Target, Stage III sporulation protein D from an Acholeplasmataceae bacterium: MDYDIRLRVLKAAEIFLSDKSTVRGVAKQVDCSKSTVHKDLTERLPLLNQNLFLEVRNLLEYNKSIRHIRGGEATRRKFIRERQEKAE

Starting minibinder: MSRKEEFKRLLAEAEALAEKISEALAADDSEAFNSFSDRFKKALVRLLEKMDPKDPEDVQEARALDRRFRALRREMKRRERERRRRQ

In silico complex, binder last:
């Protein structure tokens, strides 16, 4: 795997985990398509760092679990913060 | 060596490489710029692998290095465009 791709994948993972973000949020920040970021996090990252991938997978599953919760963005952010506090 | 100690060592390595890239840019030395940039990318990959995403100091340092490298690359690209126009 090219080192430019390795760097892109690890940067996406860092933003995703550190900002407790979404695939869309990371894509906006790094100026990449959502599909590129999703492939980076789900397909490329496990080849680079399995421990980071497990953390990313957990956050992806959490984001899916709250997608059905309708309401303002503040309500969604509250649920994400509460879940991450418990996981710590 | 602990994860944090290794992170700090990799950080110092990457910072030294960023200085070499900056010096190569100032000297308009494309070969040196490219060589140090390749080494910097490898160092930054290793740094990100040792970074704790829950440690705000680790995150800030890694992001600062990445911003610095991107700025150096933009300036090199600008100079390459300028050289092409002077022909």
């Amino acid at each position: 795997m090219d080192y430019d791709i390795r760097l892109r994948v690890l940067k996406a993972a860092e933003i995703f985990l550190s900002d407790k973000s979404t695939v869309r949020g990371v894509a906006k920040q790094v100026d990449c398509s959502k599909s590129t970021v999703h492939k980076d996090l789900t397909e490329r990252l496990p080849l680079l760092n399995q421990n980071l991938f497990l953390e990313v997978r957990n956050l992806l599953e959490y984001n899916k679990s709250i997608r059905h919760i309708r309401g303002g963005e503040a309500t969604r952010r509250k649920f994400i913060r509460e879940r991450q506090e418990k996981a710590e | 060596m602990s994860r944090k100690e290794e992170f700090k060592r990799l950080l110092a390595e990457a910072e030294a490489l960023a200085e070499k890239i900056s010096e190569a840019l100032a000297a308009d030395d494309s070969e040196a710029f490219n060589s140090f940039s390749d080494r910097f990318k490898k160092a930054l990959v290793r740094l990100l692998e040792k970074m704790d995403p829950k440690d705000p100091e680790d995150v800030q340092e890694a992001r600062a290095l990445d911003r610095r490298f991107r700025a150096l690359r933009r300036e090199m690209k600008r100079r390459e465009r300028e050289r092409r126009r002077r022909q």

All structures and outcomes here were computed, so each verdict reflects a predicted interface and not a measured affinity.

## Trial 1

R63L scored far below the starting design. In binder helix 3, Arg63 had packed against target Glu14 and formed salt bridges with Glu14 and Asp19. Leucine cannot pair with these acids, which may explain why the variant had no reliable binding pose.

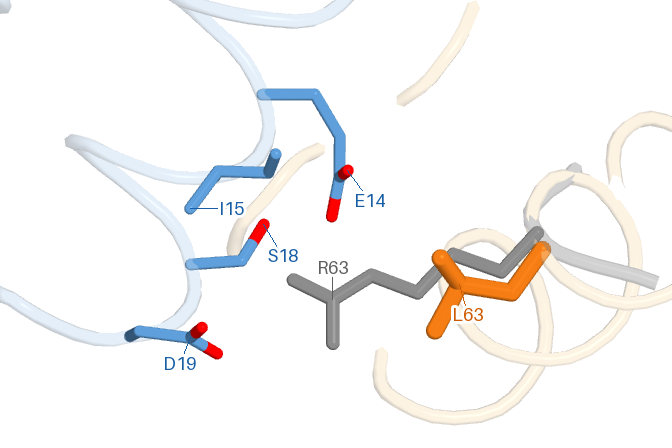
R63L overlaid on the earlier pose near target Glu14, Ile15, Ser18 and Asp19, with the old side chain gray, the new one orange and target residues blue. These views use one predicted model apiece and draw its polar contacts as dashes; the discussion ignores those that don't recur across predictions.

## Trial 2

E49W was expected to reduce affinity relative to the starting design. Glu49, in binder helix 2, had rested on target Leu10, whereas tryptophan met target Arg83 in a different pose. The bulky ring may have fitted the original arrangement poorly.

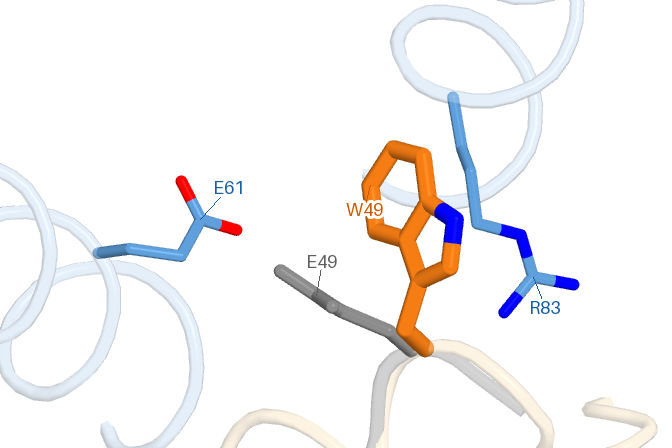
E49W near target Glu61 and Arg83, with the old binder overlaid on the new pose.

## Trial 3

D66I scored far above the starting design and became the current lead. Asp66, in helix 3, had formed a salt bridge with target Lys11. Isoleucine gave up that charge pair but packed against both Lys11 and Glu14, suggesting that covering the hydrocarbon stems of these charged residues was worth more.

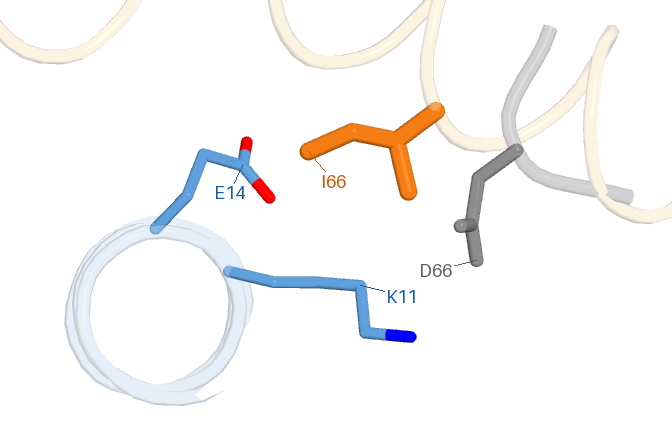
D66I beside target Lys11 and Glu14.

## Trial 4

P53H + R70E was expected to enhance affinity, and both substitutions were carried forward. In the binder loop, Pro53 had been lying against target Asn51, Leu52 and Glu55; histidine instead packed on Glu14, Leu17 and Ser18 and hydrogen-bonded to Ser18. In helix 3, Arg70 had only grazed target Gln29, while glutamate formed a salt bridge with Lys11. Either change could have supplied the gain.

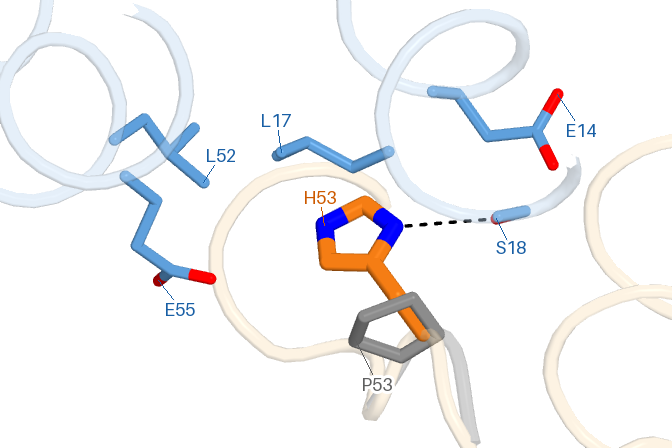
P53H near target Glu14, Leu17, Ser18, Leu52 and Glu55, with the old binder overlaid on the new pose.

## Trial 5

V45A fell far below the current lead. Val45, in helix 2, had packed against target Tyr3, Leu7 and Leu10, and alanine no longer reached Leu10. It was probably too small for this hydrophobic patch. The salt bridge from binder Arg63 to target Glu14 also disappeared.

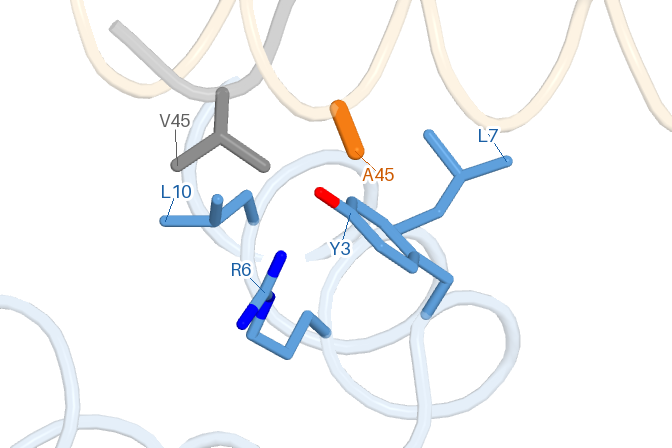
V45A beside target Tyr3, Arg6, Leu7 and Leu10.

## Trial 6

A large drop in affinity was predicted for V59L. Val59, in helix 3, had sat against target Ser18, but leucine merely brushed Glu14. Binder Val45 also lost target Leu10, so the longer side chain may have disturbed how the helices were seated.

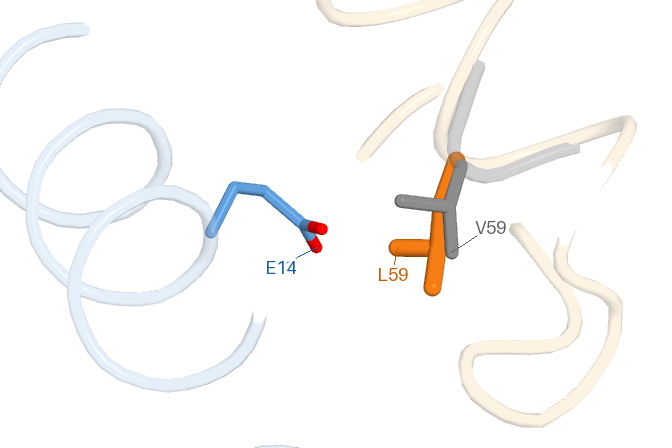
V59L near target Glu14, with the old binder overlaid on the new pose.

## Trial 7

V45S also scored far below the current lead. Of valine's three target partners, serine kept only Tyr3, losing Leu7 and Leu10 as the pose shifted. Together with the alanine result, this suggested a need for nonpolar bulk here.

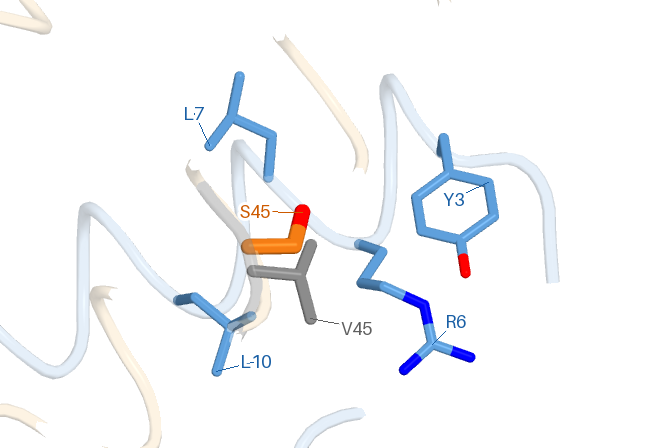
V45S beside target Tyr3, Arg6, Leu7 and Leu10.

## Trial 8

K41Y + L44Y, both in helix 2, was expected to reduce affinity. Tyr41 lost lysine's salt bridge to target Asp4, but hydrogen-bonded to the Tyr3 backbone and added packing on Arg6 and Leu10. Binder position 44 moved from target Leu7 to Leu10, and the shifted pose took Val45 off Tyr3 and Leu7. Two rings may have been too bulky, though neither was tested alone.

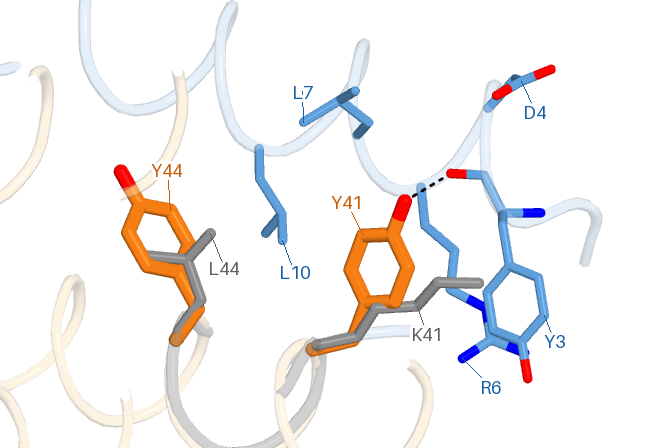
K41Y + L44Y near target Tyr3, Asp4, Arg6, Leu7 and Leu10, with the old binder overlaid on the new pose.

## Trial 9

K42I + H53N scored far below the current lead. In helix 2, Ile42 packed on target Tyr3 just as lysine had. Asn53 lost histidine's contacts with target Glu14, Leu17 and Ser18, settling on Leu52 and Glu55, while binder Val45 lost Leu10 and Val59 lost Ser18. The loop changed more visibly, but the cost could not be assigned to one substitution.

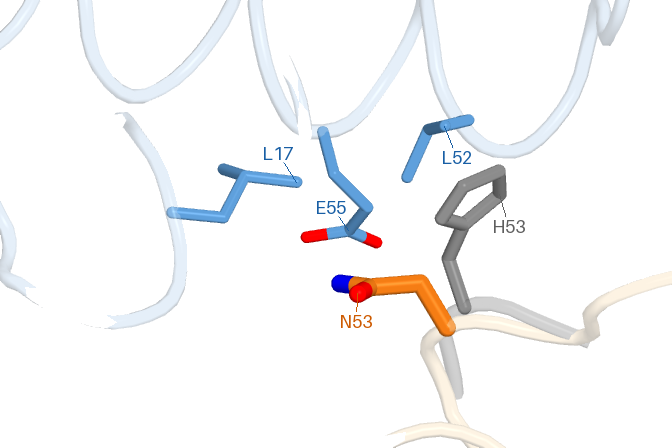
H53N near target Leu17, Leu52 and Glu55, with the old binder overlaid on the new pose.

## Trial 10

K41L was expected to enhance affinity and became the current lead. Leucine gave up the salt bridge to target Asp4, kept Tyr3 and Leu7, and added packing on Arg6. The pose shifted, bringing binder Asn34 and Ser37 onto Tyr3 in place of Lys42 and Val45. A compact nonpolar side chain seemed to suit this largely hydrophobic surface.

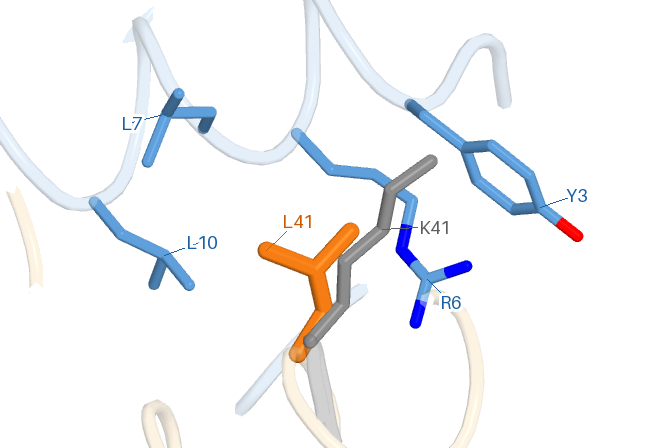
K41L near target Tyr3, Arg6, Leu7 and Leu10, with the old binder overlaid on the new pose.

## Trial 11

N34V scored level with the current lead and was not kept. At this helix 2 position, both residues packed on target Tyr3 and made a backbone hydrogen bond with it, so the asparagine amide appeared dispensable.

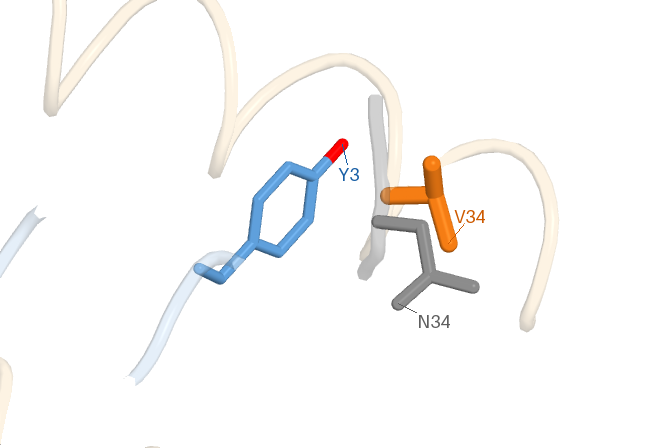
N34V beside target Tyr3.

## Trial 12

K54S left predicted affinity about the same, and the current lead stood. Lys54, in the binder loop, had packed on target Gln84 close to the like-charged Arg81, while serine only skimmed Lys20. Relieved repulsion may have offset lost packing, or neither mattered much.

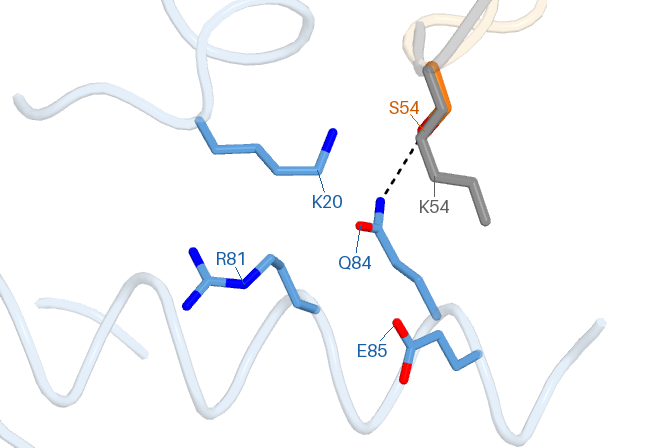
K54S near target Lys20, Arg81, Gln84 and Glu85.

## Trial 13

L41K + R46E scored below the current lead. Lys41 regained its salt bridge to target Asp4 but lost leucine's packing on Tyr3 and Arg6, and binder Asn34 and Ser37 left Tyr3 as the pose shifted. Position 46, also in helix 2, had no consistent target contact either way. The result agreed with the earlier preference for Leu41, although Glu46 may have contributed.

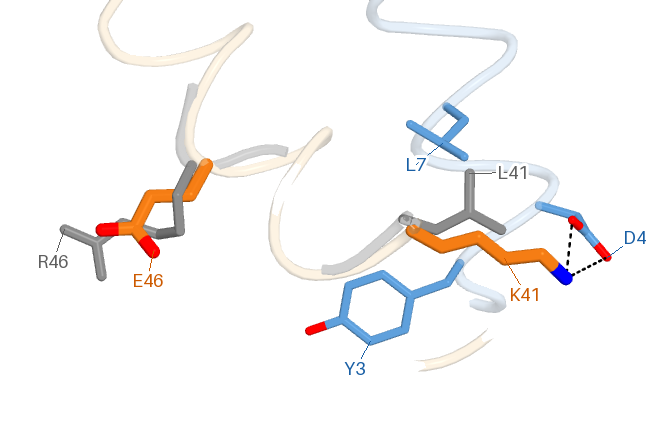
L41K + R46E near target Tyr3, Asp4 and Leu7, with the old binder overlaid on the new pose.

## Trial 14

E49D + E70P was expected to reduce affinity sharply. Binder Glu49 had been hydrogen-bonding to target Asn49 and Asn51; the shorter aspartate lost both bonds and lay near the like-charged Glu55. Pro70 kept target Leu7 but lost the packing and salt bridge with Lys11. Lacking a backbone NH, proline may also have distorted helix 3.

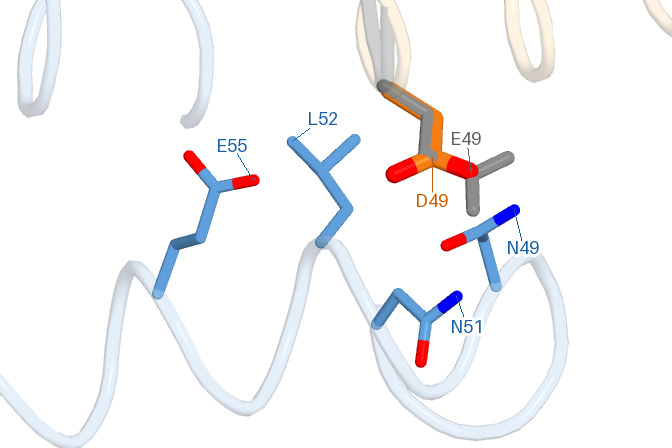
E49D beside target Asn49, Asn51, Leu52 and Glu55.

## Trial 15

E49D + F69Y scored on a par with the current lead and was not adopted. Binder Asp49 lost the same hydrogen bonds, while Tyr69, in helix 3, packed on target Leu7 as phenylalanine had. Unless tyrosine masked a loss, aspartate was tolerated, pointing to proline as the likely cause of the previous drop.

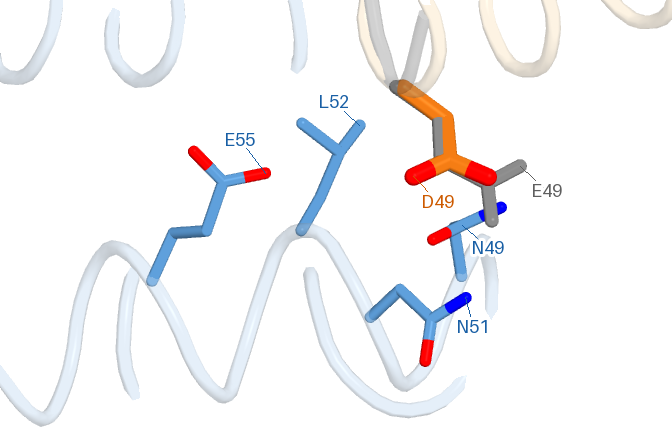
E49D near target Asn49, Asn51, Leu52 and Glu55.

## Trial 16

With H53S, predicted affinity was essentially unchanged, and histidine stayed. Serine exchanged packing on target Leu17 and a hydrogen bond to Ser18 for a hydrogen bond to Lys20, and binder Met51 gained contact with Glu14. The loop apparently had more than one workable arrangement.

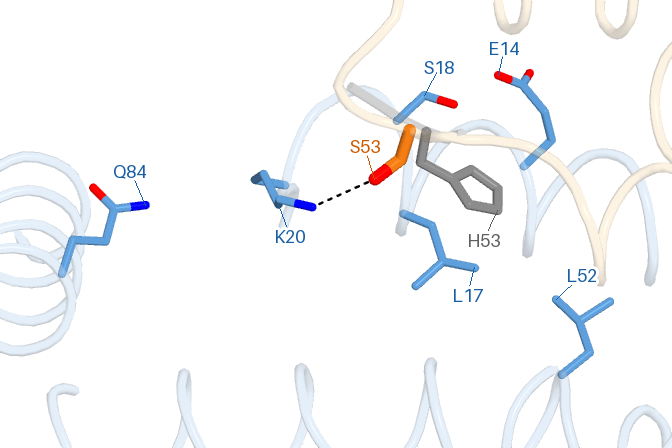
H53S near target Glu14, Leu17, Ser18, Lys20, Leu52 and Gln84.

## Final design

The best design, from trial 10, carried K41L + P53H + D66I + R70E. It scored far above the start and had a confidently predicted interface.

Final sequence: MSRKEEFKRLLAEAEALAEKISEALAADDSEAFNSFSDRFLKALVRLLEKMDHKDPEDVQEARALIRRFEALRREMKRRERERRRRQ

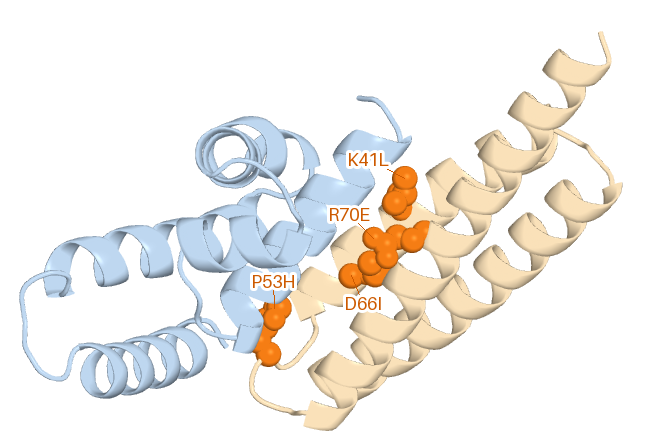
The final complex, with the target pale blue, the binder pale orange and side chains that differ from the start shown as orange spheres.

## What the predictions favor

On binder helix 2, the predictions favored medium-sized nonpolar side chains: Leu41 against target Tyr3, Arg6 and Leu7, and Val45 against Leu10. On helix 3, they favored compact Val59 at target Ser18, positively charged Arg63 at Glu14 and Asp19, and hydrophobic Ile66 across Lys11 and Glu14. An acid at binder position 70 paired with target Lys11, though its benefit was never separated from that of His53. Binder positions 34 and 54 tolerated the substitutions tried, and position 53 accepted histidine or serine.

The predictions argued against alanine or serine at binder position 45, tryptophan at 49, and leucine at 59 or 63. Paired substitutions also cast doubt on tyrosines at both 41 and 44, Ile42 with Asn53, and proline at 70. Salt bridges were best judged site by site: nonpolar packing scored above them at 41 and 66, whereas removing the charge at 63 left no dependable pose.